User: How can a minibinder cover a greasy patch between a helix and several strands while satisfying the charges around its rim? The target is an NADPH-dependent FMN reductase-like domain-containing protein from Oribacterium.

Target: MQVLIINGSPRKNGVTAAVLHRIEENLRGAGIEVLFYNLGEMKMSHCTGCNYCYRTGYCCMEDDAELLSKRIEEADGIVLGSPTYASNVSGLMKDFIDRGHFVIEQLLHKKYCITVASGENYGSQDTLKVLKNFESSEESCVIFRRKIERTAPN

Starting binder: VEKKRKRKYKKKQKKIRKIMAKLFLKAKKLMKKPKDEKSIEEVMKMILKMFRRKVKKILDDDDEDDDVLKIVARFTFRKMLRQLLKQLKKQ

Here is the predicted structure of the unmutated complex.
Amino acid sequence: MQVLIINGSPRKNGVTAAVLHRIEENLRGAGIEVLFYNLGEMKMSHCTGCNYCYRTGYCCMEDDAELLSKRIEEADGIVLGSPTYASNVSGLMKDFIDRGHFVIEQLLHKKYCITVASGENYGSQDTLKVLKNFESSEESCVIFRRKIERTAPN
Amino acid sequence: VEKKRKRKYKKKQKKIRKIMAKLFLKAKKLMKKPKDEKSIEEVMKMILKMFRRKVKKILDDDDEDDDVLKIVARFTFRKMLRQLLKQLKKQ
Repeated sequence: MQVLIINGSPRKNGVTAAVLHRIEENLRGAGIEVLFYNLGEMKMSHCTGCNYCYRTGYCCMEDDAELLSKRIEEADGIVLGSPTYASNVSGLMKDFIDRGHFVIEQLLHKKYCITVASGENYGSQDTLKVLKNFESSEESCVIFRRKIERTAPN
Repeated sequence: VEKKRKRKYKKKQKKIRKIMAKLFLKAKKLMKKPKDEKSIEEVMKMILKMFRRKVKKILDDDDEDDDVLKIVARFTFRKMLRQLLKQLKKQ
């Protein structure tokens, strides 16, 4: 069994990353294979709005979004984690969602998905809604929000 | 505080493992009967739903330790059930 963890925070050592790495360590300790990707380390351009995916079922842009699509297809479970920036997912996570709307979303629908949001209570609830709407899995688990002070690096 | 937190985590983990063992035996019993693939899938969905309900009763909302336990338990139990199905198909 393989689980893929996707970190939408630009910070490798922030609160979001800490929660996701804790999940990673505990899954590995249970004998589950884990792949961990930081979106901040990946080359992923903004969606151009060309609508090629609506006609063909895939995105015409060639970057790390294609690598992630292959990894998601192969994985048994997915963990999507994002910090809460302005009551929403990070810009990095939003690019991933935009680029994956028709391709990755359909793959996630068939996967066991977990969503994680880090931040203050009200904003993190909106972040979770964005992530959950994207993955649209029939078998999903809402991930816990880690309450943080507004000044904590996320 | 840290020592009490780790002890609570281990106690909840032990309770979850007991639930896994109980529901694993139930799944094994139900899947031995002659059934089609739809019936096996229905049994899997039922057992997973029962597992989620029983684990939810043990765990607190808005507790990071309990959320980690929930995540790990759900993947671990799915792995166990997949291994059971693989063994039954070999026979």

Model: This 91-residue binder mainly uses helix 3. Its I71, V72 and F75 lie against a patch that includes target I23, L27, Y112 and I114. At the rim, binder E64 and D65 pair with target R22, and binder R82 with target D76. All structures and binding outcomes here are computed predictions, not measurements.

User: State how D62N/F75M in the binder alters the interaction.

Model: The predicted interaction is diminished. Loop residue N62 gains a hydrogen bond to target R145, but M75 loses the phenyl ring's contacts with target M1 and G77. A flexible methionine may fill this pocket less well.

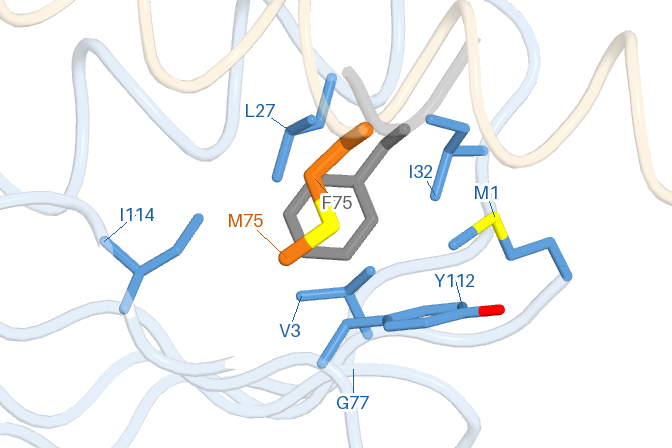
F75M among target M1, V3, L27 and Y112, with the old side chain gray, the new one orange and target residues blue. The close-ups each come from a single predicted structure, whose polar contacts are dashed; only those that persist from model to model count as bonds in the text.

User: Briefly: D67T/F75Y/R78Q/K79L and binding?

Model: Greatly impairs it, as modelled. Y75 hydrogen-bonds to the backbone of target I78 and Y112, but the binder shifts. Q78 loses the salt bridge to target E139, and L79 the hydrogen bond to target G31. The new bonds apparently cannot compensate.

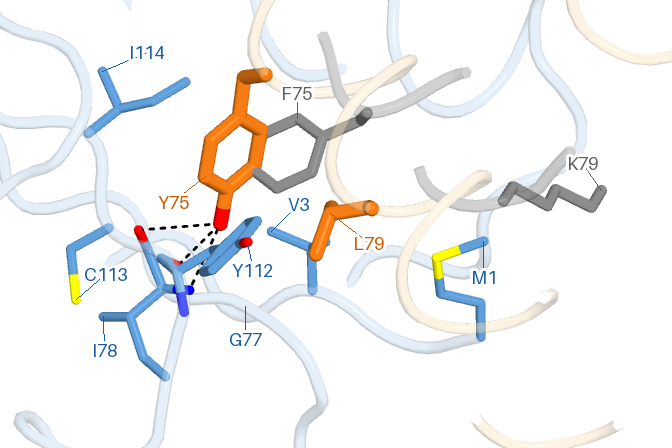
F75Y/K79L with target M1, I78 and Y112.

User: If we swap in Y9D/D65Q/T76I/R82D, does the binder hold on any differently?

Model: Yes, its predicted hold weakens. D9 in helix 1 loses a hydrogen bond to target N26, and Q65 reduces the salt bridge with target R22 to a hydrogen bond. D82 puts an acid where arginine paired with target D76. These losses may outweigh I76's new packing against target A30.

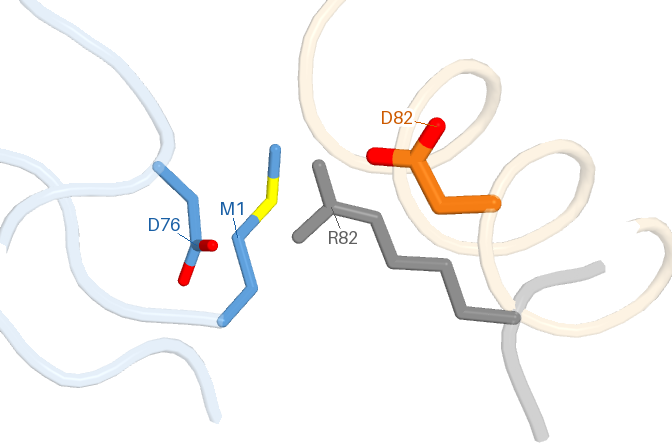
R82D beside target M1 and D76.

User: Should D61A/E64L go into the affinity-maturation round?

Model: No; it is predicted to undermine binding severely. In the starting design, D61 grazes target F144 and E64 pairs with target R22 and R146. Both acids are removed, but the mutant cannot be placed reliably, so its contacts offer no explanation.

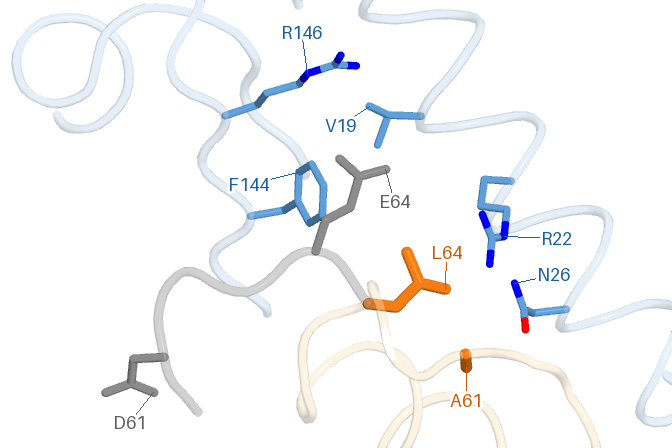
D61A/E64L with target R22, F144 and R146.

User: Characterise the binding outcome of R52Y/D67V.

Model: Improved predicted binding, making this the running best. Y52 in helix 2 trades a salt bridge with target E139 for packing against target Y112. V67 rests on target F144, which the aspartate only brushed. Nonpolar contact plausibly suits these aromatic residues, though neither mutation can be credited alone.

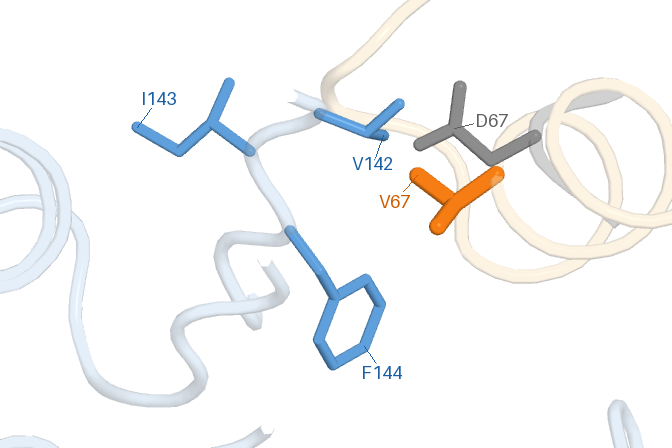
D67V beside target V142, I143 and F144.

User: With R52Y/D67V carried forward, could you tell me how binding shifts, if at all, with Y52L/D62W/V68Q/R82L?

Model: It shifts sharply downward in the prediction. L52 loses target Y112, while W62 and L82 give up salt bridges to target R145 and D76, respectively. Q68 adds hydrogen bonds to the target helix, but burying an amide in valine's place may cost more than they return.

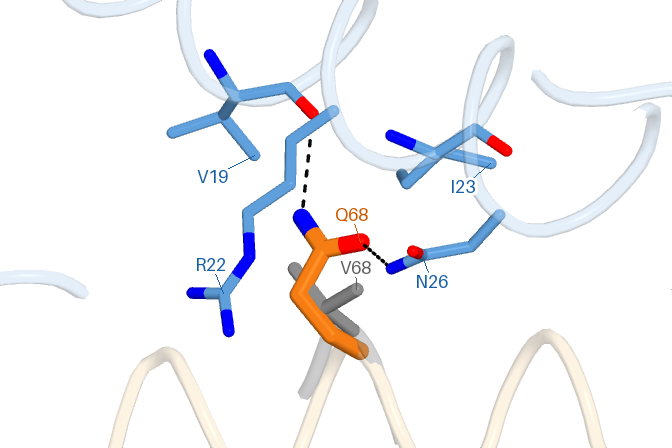
V68Q against target V19, R22, I23 and N26.

User: State how D61E/V72A/R74A/F75Y alters the interaction.

Model: The computed interaction is diminished. E61 slips off target I143, A72 no longer reaches target L27, and A74 loses a hydrogen bond to target Y112 and contact with target I114. Y75 again bonds to the target backbone, but the alanines probably leave the patch less well covered.

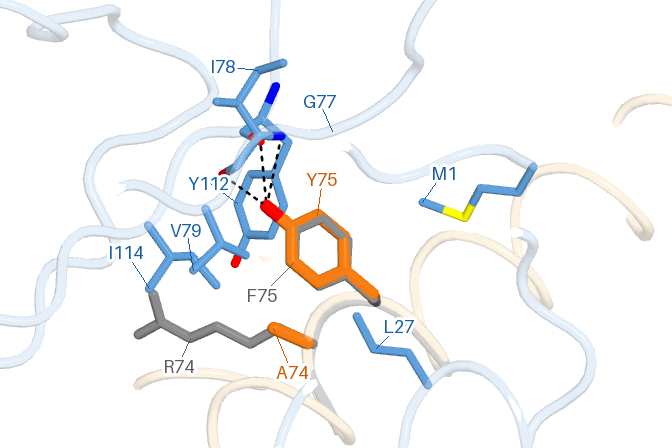
R74A/F75Y with target I78, Y112 and I114.

User: Briefly: Y52W/D61Y/E64S/F75E and binding?

Model: Severely impairs predicted binding, and no dependable arrangement emerges. In the running best, F75 nestles among target V3, L27, V79 and I114. Burying a carboxylate there is a likely problem, although the other mutations also alter interface residues.

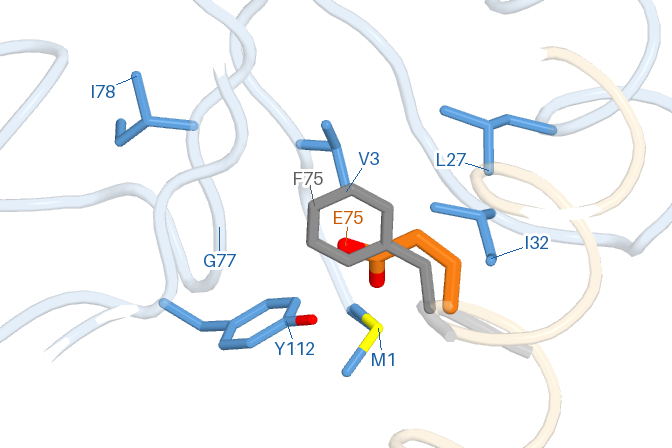
F75E laid onto the earlier design's pose, among target V3, L27 and Y112.

User: If we swap in D62W/E64L/F75Y/R82S, does the hold change?

Model: Yes, it is expected to be much weaker. W62, L64 and S82 lose salt bridges to target R145, R22 and D76, respectively, and binder V67 leaves target F144. Y75 keeps the ring's packing and adds backbone hydrogen bonds, so the cost may lie at the rim or in burying its hydroxyl.

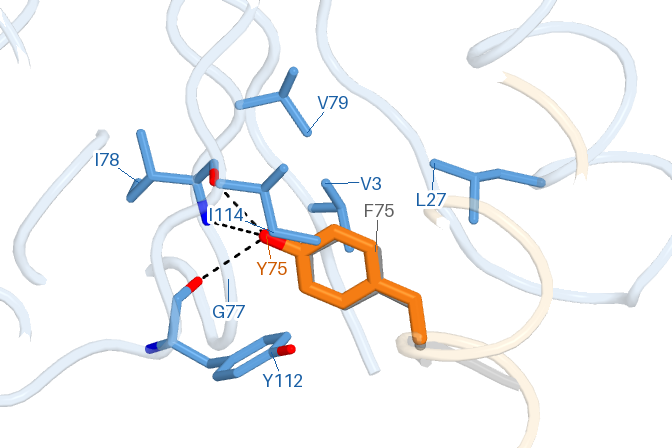
F75Y among target L27, I78, V79 and Y112.

User: Should D61V/D62E/E64S/V72F go into affinity maturation?

Model: No; modelled binding falls steeply. V61, E62 and S64 only skim the target, giving up packing and salt bridges. F72 touches target A30 instead of L27, suggesting that the ring is too bulky for valine's seat.

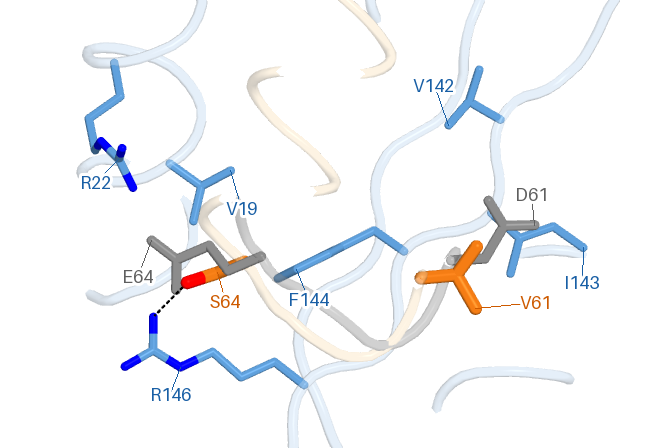
D61V/E64S with target V19, R22, I143 and F144.

User: Characterise the binding outcome of I19V/E64P.

Model: Essentially unchanged predicted binding, so the running best stays. Binder position 19, in helix 1, makes no lasting target contact either way. P64 leaves target V19 and R22 for target I143, which suggests that E64's salt bridge is replaceable.

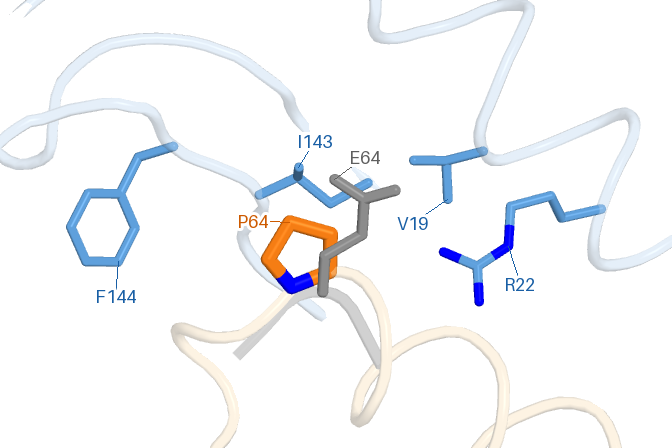
E64P with target V19, R22 and I143.

User: Could you tell me how binding shifts, if at all, with D61P/D62N/F75M/R78L?

Model: It is predicted to shift far downward. M75 loses target V79 and I114, L78 moves from target Y112 to M1, and the mutated loop gives up its hold on target I143 and R145. Binder Y52 and V67 also lose packing, suggesting a broadly loosened interface.

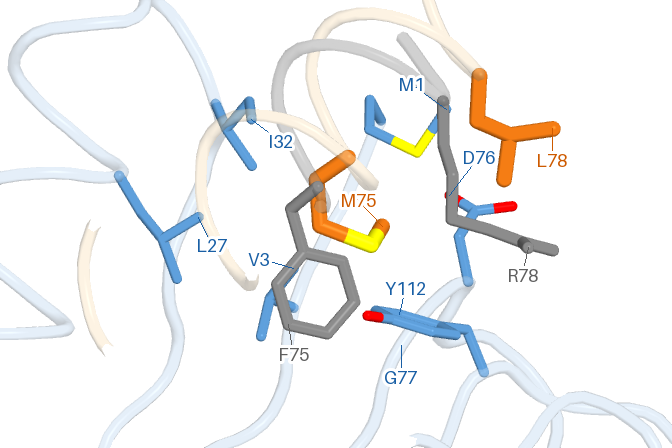
F75M/R78L with target M1, V3, L27 and Y112.

User: State how V67I/V72Y alters the interaction.

Model: The modelled interaction is diminished. I67 loses target F144, and Y72, like phenylalanine there, exchanges target L27 for A30. Binder D62 also loses its salt bridge. The added bulk may keep helix 3 from seating closely.

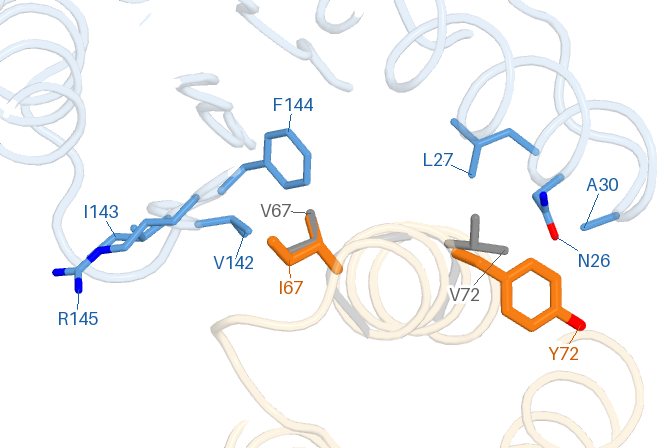
V67I/V72Y with target L27, A30 and F144.

User: Briefly: D61Q/I71E and binding?

Model: Greatly impairs it in the prediction, leaving the binder's placement uncertain. In the running best, D61 touches target I143, and I71 lies against target I23 and I114. Those isoleucines cannot stabilise a charge, making I71E the likelier cause.

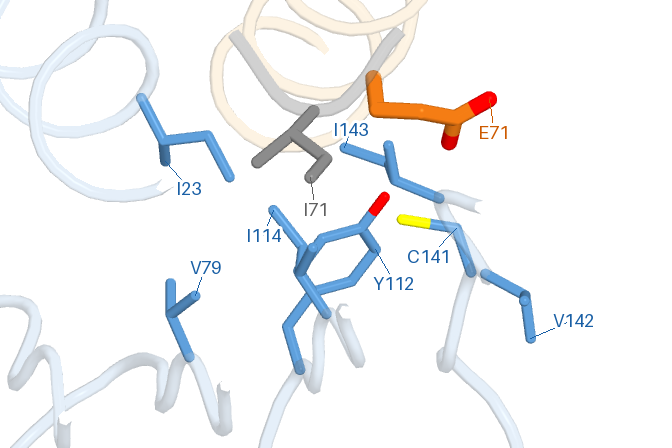
I71E among target I23, I114 and I143.

User: If we swap in K45R/D61K/I71V/R74L, does the binder hold on any differently?

Model: Yes, it is predicted to hold on better, and becomes the running best. V71 retains target I23 and I114. L74 gives up a hydrogen bond to target Y112 but lies against target Y112, I114 and E139. Neither R45 in helix 2 nor K61 makes steady target contact. Leucine may suit this largely nonpolar surface better than arginine, though its effect is not isolated.

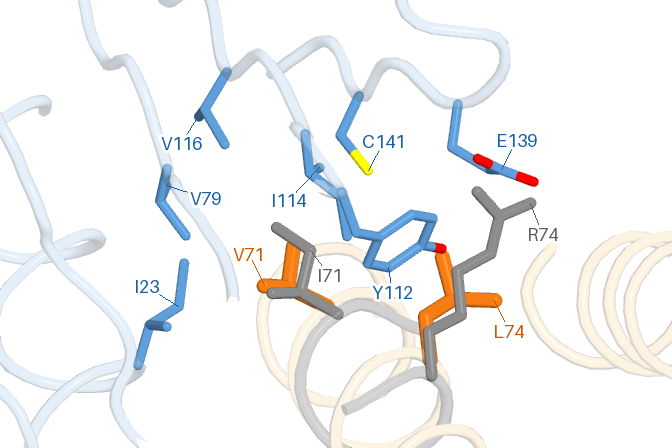
I71V/R74L with target I23, Y112, I114 and E139.

User: Building on that mutant, should R45L/L74N/F75L/K79Y go into affinity maturation?

Model: No; it is expected to undermine binding badly. N74 loses target I114 and E139, and L75 loses target M1, G77 and V79. Y79 drops lysine's hydrogen bonds to the backbone of target A30 and G31. Both thinner packing and lost bonds probably contribute.

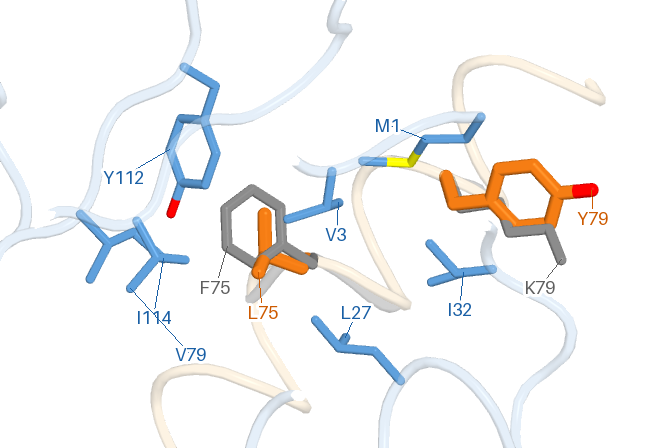
F75L/K79Y with target M1, L27, I32 and V79.

User: Characterise the binding outcome of R45I/V68A/V71T/L74G.

Model: Strongly impaired predicted binding, with the binder displaced. A68 still touches the target helix, but T71 and G74 both lose target I114, and binder K79 loses its backbone hydrogen bonds. Smaller or more polar residues probably underfill the patch, and glycine may also destabilise helix 3.

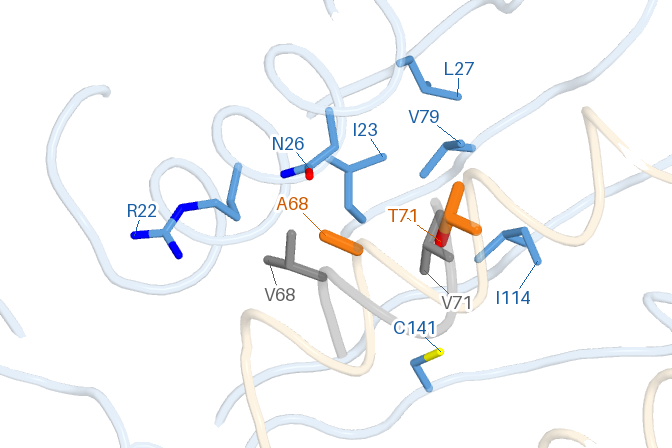
V68A/V71T with target R22, I23, N26 and I114.

User: Could you tell me how binding shifts, if at all, with E64I/R78E?

Model: Computed binding shifts downward. I64 leaves target V19 and R22 for F144, while E78 keeps its contacts with target M1 and Y112. Since I19V/E64P tolerates losing the same salt bridge, the contacts do not clearly explain this drop.

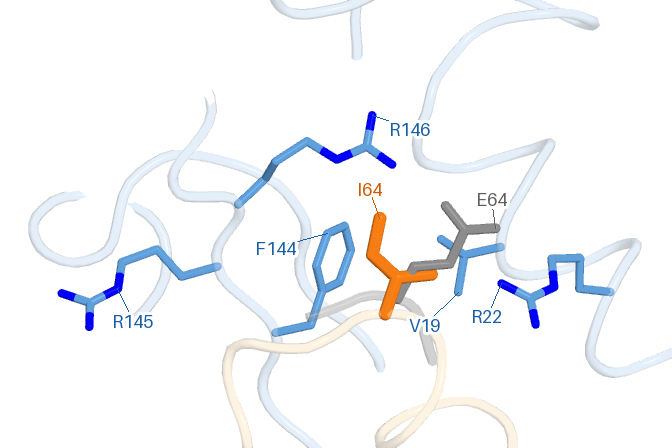
E64I with target V19, R22 and F144.

User: Which design comes out best overall?

Model: The one carrying K45R/R52Y/D61K/D67V/I71V/R74L. Its predicted binding is far better than the starting design's, and its interface is modelled with confidence.

Final binder: VEKKRKRKYKKKQKKIRKIMAKLFLKAKKLMKKPKDEKSIEEVMRMILKMFYRKVKKILDKDDEDDVVLKVVALFTFRKMLRQLLKQLKKQ

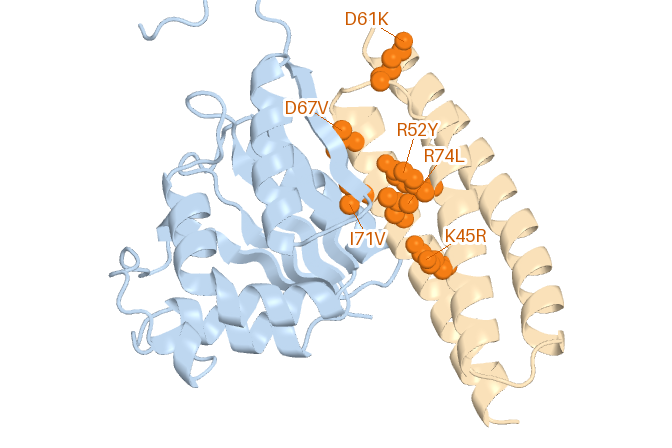
The final complex, with the target pale blue, the binder pale orange and side chains that differ from the start as orange spheres.

User: What does this target want from a binder?

Model: The predictions favor a closely fitted nonpolar face on helix 3, although every mutant combines changes, so individual preferences are inferences. Binder F75 fills the pocket lined by target V3, L27, V79, Y112 and I114. Beside it, they favor valines at binder positions 67, 68, 71 and 72 and leucine at 74, with tyrosine at 52 on helix 2.

At the rim, they favor complementary polar partners: binder D65 for target R22, binder R82 for target D76, and binder K79 for the backbone of target A30 and G31. Binder D62 lies along the target strand at F144, while the acids at binder positions 61 and 64 appear replaceable in some combinations.

They argue against polar or charged residues at binder position 71, aromatic bulk at 72, trimming the helix face to alanine or glycine, and removing R82's positive charge. They also favor leaving F75 alone, since every mutant that replaces it fares worse, even when tyrosine adds hydrogen bonds.